# Editing a minibinder for a TIGR03757 family protein

The target is a TIGR03757 family integrating conjugative element protein from Halomonadaceae.

Target sequence: MARRSTRWLIPLLSMLALPAWAGVEVFTTAGQPVMNVPSDTAVIELDAPARLDTQLSAELPADRQQARQEALRRLQAPDWQAKREALKQATTGTARAWMIGVEKVPAVVVDSQYVIYGEADVAAALAEVQAYREANGQEASP

Starting binder: DSEEKLQILIEIAKDLDEDAAVLIMLRDALRYLKRFLANSKYSPKKRKRVVYKTKSGLEAIDLVNEDDQ

Co-folded model of the target and the binder:
């Protein structure tokens, strides 16, 4: 049961059309899969742009004039808009990793505030962050 | 090679007055991926927790191999 809660109260924190309070983002590559990913968790494969490039540009003919004719056909084809959206989403994910400063994969980013590296089990990574926050982040204990 | 072919697509997109920005973003993403793909390998042996702040201000919890100190 998916209910979209549209809370309009404080939109001032929007930056990349991502909610400022989005909980968990996972950054990885196809060759370093993650496991135990909670539902509704964004999983961003930083190498997805390379796979899309293979499908889009590496399959062009070697002959330059033929490559230009094929490129023209592809960019005017009716499926170009869907491919363009896939490229936009994949490249935006890689740019997100760069902008928030992800330094290695797999990475589990929580609340745009914490990152855990070196744990491909996302549920285990979230438990590490939770334990850390309870010991240090949420409490002003003495 | 593949970057030359992607450049052809960028040029054709500009000639068609199509939004070439996504293809330029793809080119830039591919260039930065080469620098990023130093392997981040999970080592399941003994691990220790190293905590630091990243340059962007994230609080990082890095589970590194104890023998790599």
């Amino acid at each position: 049961m998916a209910r979209r809660s549209t809370r309009w109260l404080i939109p001032l924190l929007s930056m990349l059309a991502l909610p400022a309070w989005a909980g968990v983002e996972v950054f990885t590559t196809a060759g370093q899969p993650v496991m135990n990913v909670p539902s509704d968790t964004a999983v961003i494969e930083l190498d997805a742009p390379a796979r899309l490039d293979t499908q889009l540009s590496a399959e062009l003919p070697a002959d330059r004039q033929q490559a230009r004719q094929e490129a023209l056909r592809r960019l005017q084809a009716p499926d170009w808009q869907a491919k363009r959206e896939a490229l936009k989403q994949a490249t935006t994910g890689t740019a997100r990793a760069w902008m928030i400063g992800v330094e290695k994969v797999p990475a589990v980013v929580v609340d745009s505030q914490y990152v855990i590296y070196g744990e491909a089990d996302v549920a285990a990574a979230l438990a590490e962050v939770q334990a850390y926050r309870e010991a240090n982040g949420q409490e002003a204990s003495p | 090679d593949s970057e030359e072919k992607l450049q052809i697509l960028i040029e054709i997109a500009k000639d068609l007055d199509e939004d070439a920005a996504v293809l330029i973003m793809l080119r830039d993403a591919l260039r930065y991926l080469k620098r990023f793909l130093a392997n981040s390998k999970y080592s399941p042996k003994k691990r220790k927790r190293v905590v630091y702040k990243t340059k962007s201000g994230l609080e990082a919890i890095d589970l590194v191999n104890e023998d790599d100190q």

Every structure and binding effect described here is a computational prediction, not a measurement.

## Round 1: What does L16→S + A29→Y do?

Prediction: The variant ranks about level with the starting design, which remains the incumbent.

In the binder's first helix, serine gives up leucine's contacts with target L72 and Q76. In its second, tyrosine leaves target P49 but reaches T91, A95 and W98. Loss and gain may cancel.

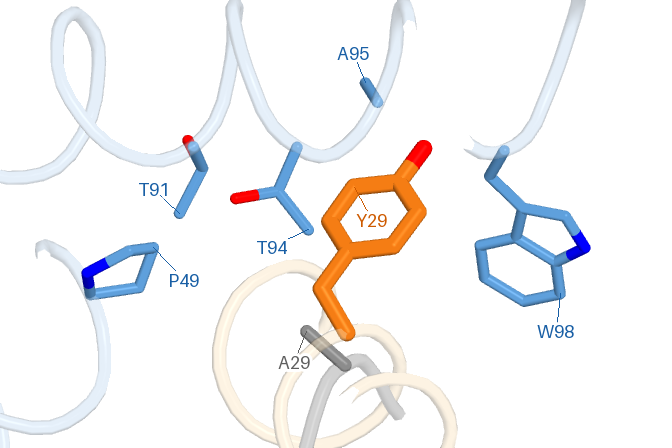
A29→Y near target P49, T94 and W98, with the old side chain gray, the new one orange and target residues blue. Each close-up shows one of several predicted models, with close polar atoms joined by dashes; only those that persist from model to model count as bonds in the text.

## Round 2: How does I12→A + R49→K fare?

Prediction: It ranks higher and becomes the incumbent.

Alanine, in the first helix, keeps target A71 and L72 while releasing R68 and L75. Lysine, on the first strand, preserves the salt bridge to target E128. Perhaps the smaller residue seats the helix more comfortably, but no new contact explains the gain.

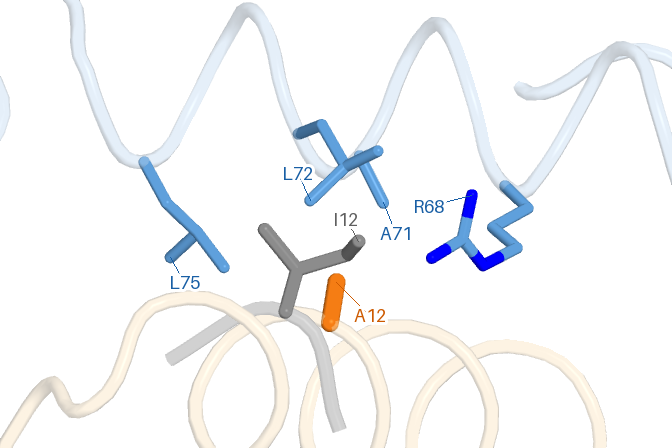
I12→A beside target R68, A71, L72 and L75.

## Round 3: What follows from D15→E + F36→V + I61→M?

Prediction: Predicted affinity increases greatly, and all three edits carry forward.

The longer glutamate retains the salt bridge to target R68 and also reaches L72. Valine, in the second helix, trades target V102 for V105, while nearby binder N39 gains a hydrogen bond to target E103's backbone. Methionine keeps isoleucine's contacts on the second strand. Less bulk at 36 may let neighbors settle, though no edit is tested alone.

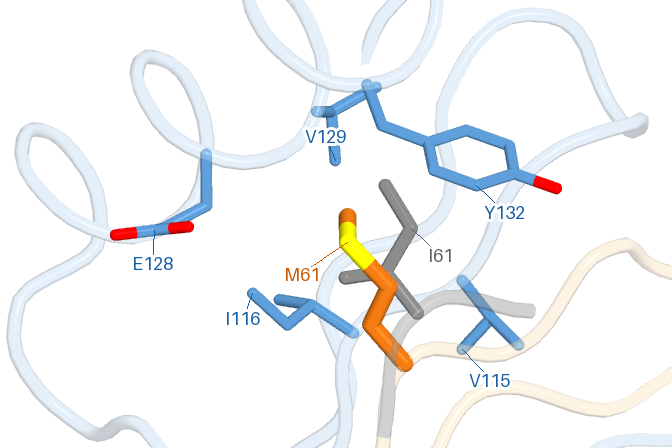
I61→M among target V115, I116, V129 and Y132.

## Round 4: Where does L16→F + D62→Q rank?

Prediction: It ranks lower, so the incumbent stays.

Phenylalanine only grazes target L72 and Q76, and loses L75. Glutamine replaces the second strand's salt bridge to target K104 with a hydrogen bond and leaves Y117. Poorer fit, lost charge pairing or both could be responsible.

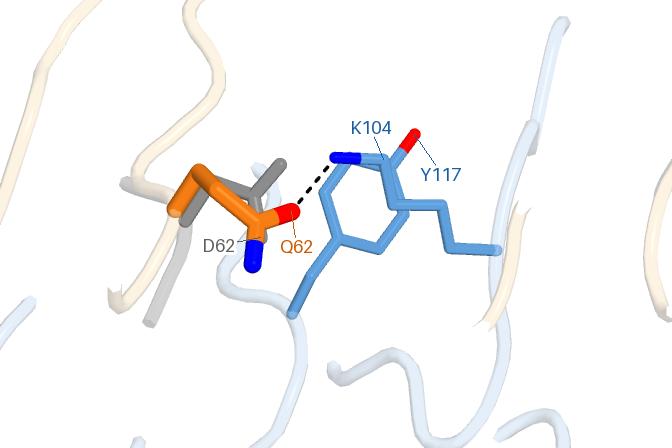
D62→Q next to target K104 and Y117.

## Round 5: What happens with L26→H + S40→T?

Prediction: The modelled interface deteriorates, and neither edit is kept.

Histidine, in the second helix, hydrogen-bonds to target D53 but loses T91. Threonine preserves the binder loop's contacts with target V105. That suggests the cost lies at 26, where a polar ring may suit target P49 and L87 less well than leucine.

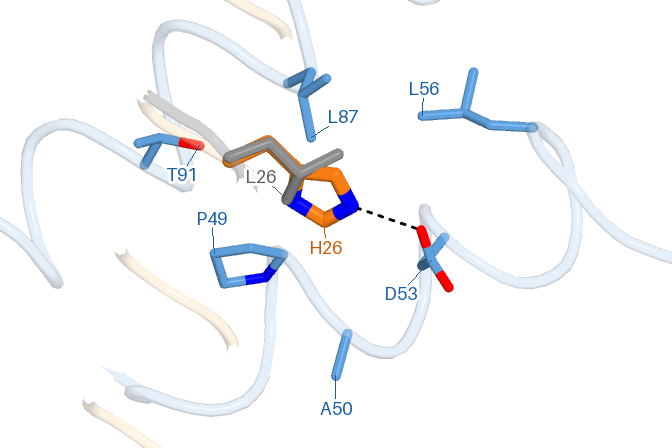
L26→H amid target P49, D53, L87 and T91.

## Round 6: What about K5→Q + L33→R + G57→P?

Prediction: This design ranks far lower and is dropped.

It has no reliably modelled bound position, so only the old contacts offer clues. Binder K5 rests against target S57 and L60, and binder L33 against target L46 and D47. Arginine might disrupt the latter packing, while proline might distort the second strand.

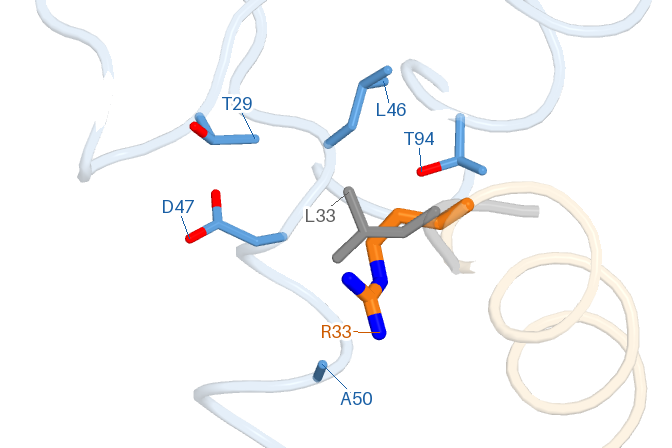
L33→R with target L46, D47 and A50.

## Round 7: How does E4→Q + A13→E + Y52→L compare?

Prediction: It is predicted to bind more weakly, and the incumbent stands.

Glutamine forfeits a salt bridge to target R64, although binder E11 picks one up. Glutamate at 13 brings charge against hydrophobic target L75, plausibly a poor match. Leucine at 52 loses tyrosine's faint contact with target K104 and Y117.

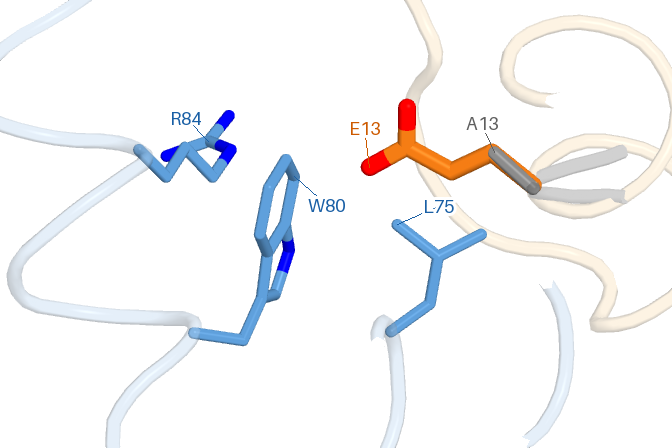
A13→E near target L75, W80 and R84.

## Round 8: What comes of M25→F + A60→F?

Prediction: Predicted affinity decreases, and both edits are set aside.

The rings find new partners: target A95 and W98 for binder F25, and target G101 and V115 for binder F60. Meanwhile, binder L26, N39 and Y42 lose contact with target T91, K104 and Y117, respectively. The added bulk may displace more useful packing than it supplies.

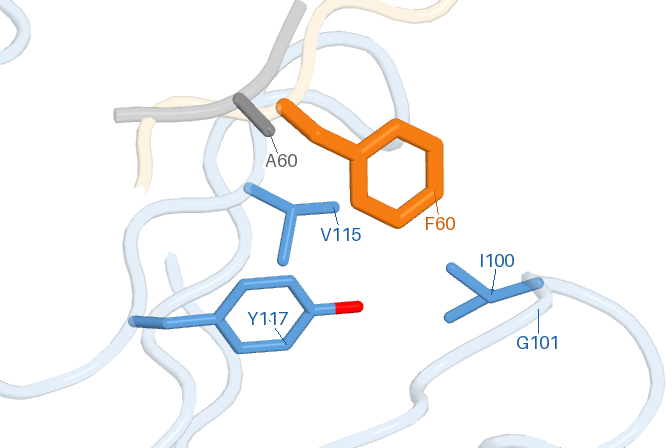
A60→F beside target G101, V115 and Y117.

## Round 9: What does K49→A + K55→G change?

Prediction: The variant ranks lower, leaving the incumbent in place.

Alanine cannot form lysine's salt bridge to target E128, a likely source of the loss. Glycine removes only a glancing contact with target E103, though it could also loosen the binder's loop.

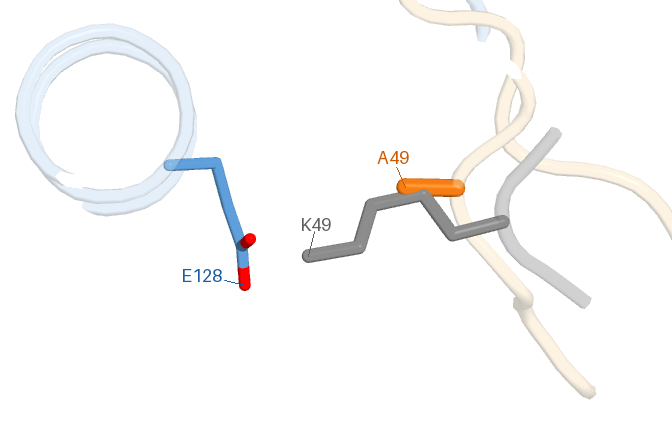
K49→A opposite target E128.

## Round 10: How does L9→V + Y32→S turn out?

Prediction: Much weaker binding is predicted, and the pair is discarded.

Valine, in the first helix, no longer reaches target A71. In the second helix, tyrosine lies against target T94, A97 and W98 and hydrogen-bonds to V102's backbone, whereas serine merely brushes T94. Both shorter side chains probably leave useful surface uncovered.

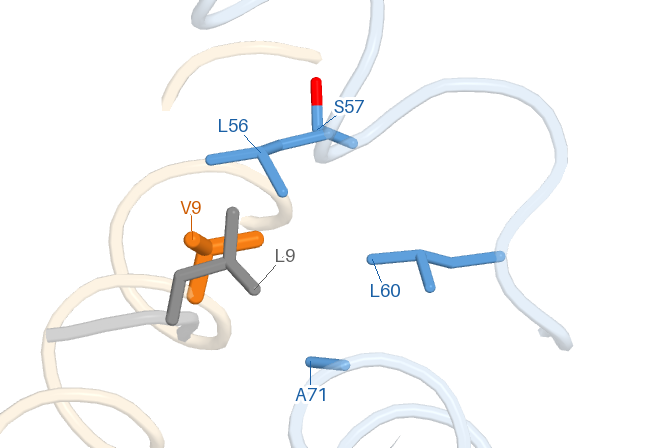
L9→V among target L56, S57, L60 and A71.

## Round 11: Where does V36→Y + K49→R land?

Prediction: It ranks far lower, and the incumbent holds.

Arginine maintains the salt bridge to target E128. Tyrosine loses valine's packing against target K104 and V105, and binder N39 loses its hydrogen bond to target E103. The ring looks too bulky, although R49 also accompanies the lower-ranked design in round 2 and may contribute.

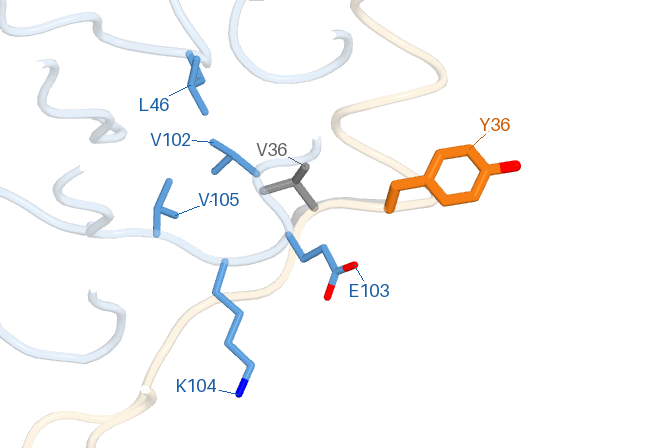
V36→Y near target E103, K104 and V105.

## Round 12: What is the effect of V51→I + M61→I?

Prediction: The modelled interface improves, making this the incumbent.

Both strand positions still touch target Y132. Position 61 regains its starting residue, keeping target I116 and its backbone hydrogen bonds but losing V129. The isoleucines may fit better around Y132, though the contacts alone do not show why.

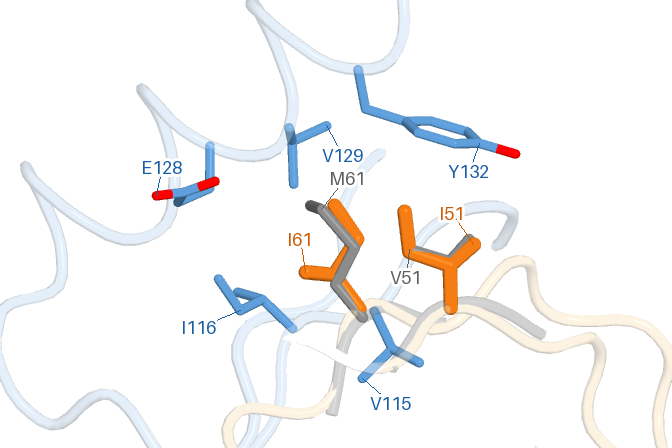
V51→I + M61→I with target I116, V129 and Y132.

## Round 13: How does L9→F + Y32→F perform?

Prediction: Predicted affinity is essentially unchanged, so the incumbent stays.

Binder F9 exchanges target S57 for R74 and L75. Binder F32 keeps the ring's packing but, lacking a hydroxyl, loses hydrogen bonds to the backbones of target A97 and V102. Alongside round 10, this suggests the ring matters more than the hydroxyl, unless F9 masks a loss.

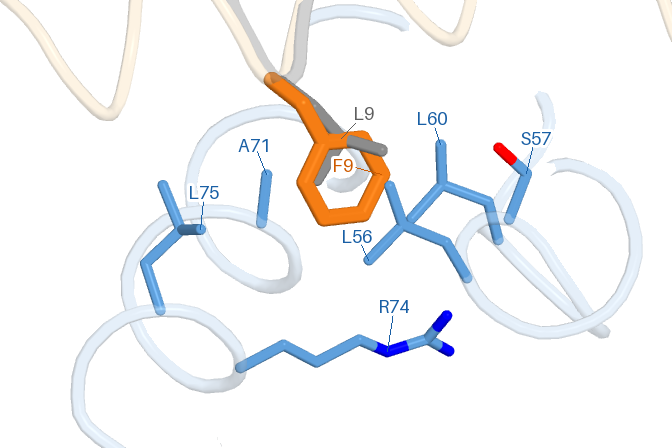
L9→F beside target S57, R74 and L75.

## Round 14: What about L9→F + Y32→F + I61→V?

Prediction: It roughly ties with the incumbent and is not adopted.

The phenylalanines repeat their contacts from round 13. Valine, the only difference from that variant, preserves strand pairing and packing with target I116 and Y132, so a smaller hydrophobic residue seems tolerated at 61.

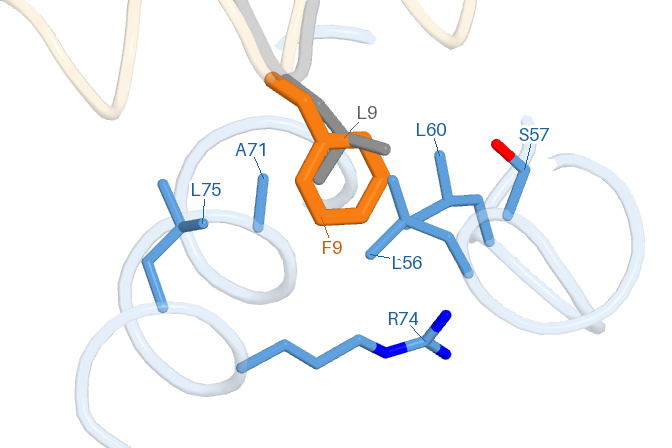
L9→F near target L56, L60, A71 and L75.

## Round 15: What does A13→E + L33→K bring?

Prediction: The modelled interface deteriorates sharply, and neither edit survives.

Glutamate again meets target L75. Lysine retains target D47 but loses L46, and forms no salt bridge. As in round 6, a positive charge at 33 appears a poor substitute for leucine, though E13 may share the blame.

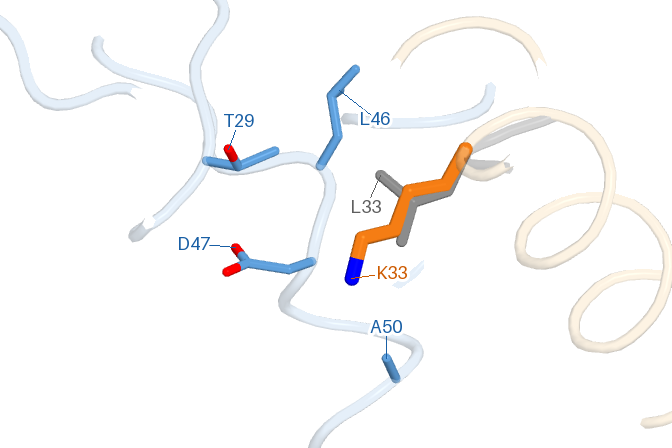
L33→K next to target L46 and D47.

## Round 16: How does V36→M + A60→R fare?

Prediction: It is predicted to bind far more weakly, and the incumbent remains.

Methionine shifts from target K104 and V105 toward L46 and V102. Arginine gains a salt bridge to target E103 and a hydrogen bond to G101, but leaves Y117. Binder L26, D28 and N39 also lose contacts. As in rounds 8 and 11, larger residues here may unsettle the surrounding fit.

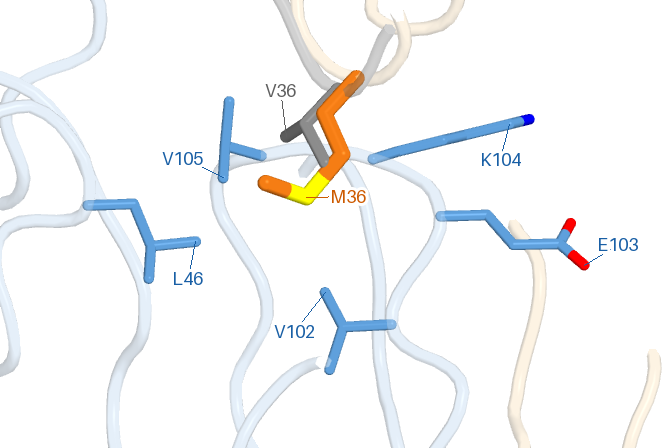
V36→M among target L46, V102, K104 and V105.

## The best design and what this target wants

The round 12 design is the best overall and ranks far higher than the start. It carries I12→A + D15→E + F36→V + R49→K + V51→I.

Final binder: DSEEKLQILIEAAKELDEDAAVLIMLRDALRYLKRVLANSKYSPKKRKKVIYKTKSGLEAIDLVNEDDQ

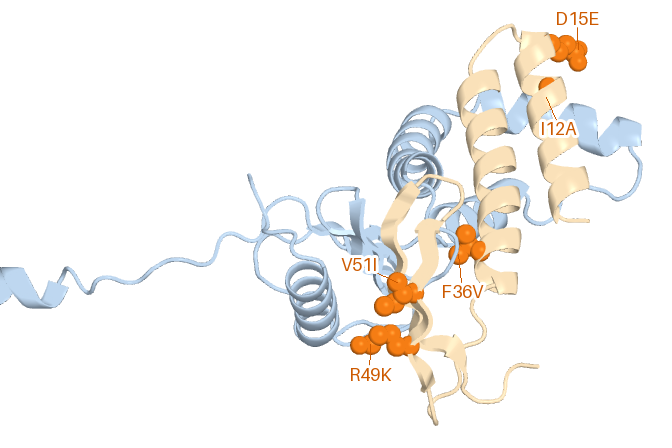
The final complex, with the target pale blue, the binder pale orange and side chains that differ from the start as orange spheres.

The predictions favor hydrophobic helix faces: binder L9 and L16 against the target surface spanning L56 to Q76, binder L26 against target P49 and L87, and binder L33 against target L46. An aromatic ring at binder position 32 suits target W98, while compact residues appear preferable at 12, 36 and 60.

The favored design also pairs the backbones of binder E59, I61 and L63 with the target strand from Q113 to Y117, placing aliphatic side chains at 51 and 61 against target Y132. Binder E15, K49 and D62 supply complementary charges to target R68, E128 and K104, respectively.

Because edits come in groups, individual preferences remain inferences. Overall, the predictions disfavor charged or polar replacements at binder positions 13, 26 and 33, removing the ring at 32, neutralizing 49 or 62, and adding bulk that wins local contacts at its neighbors' expense.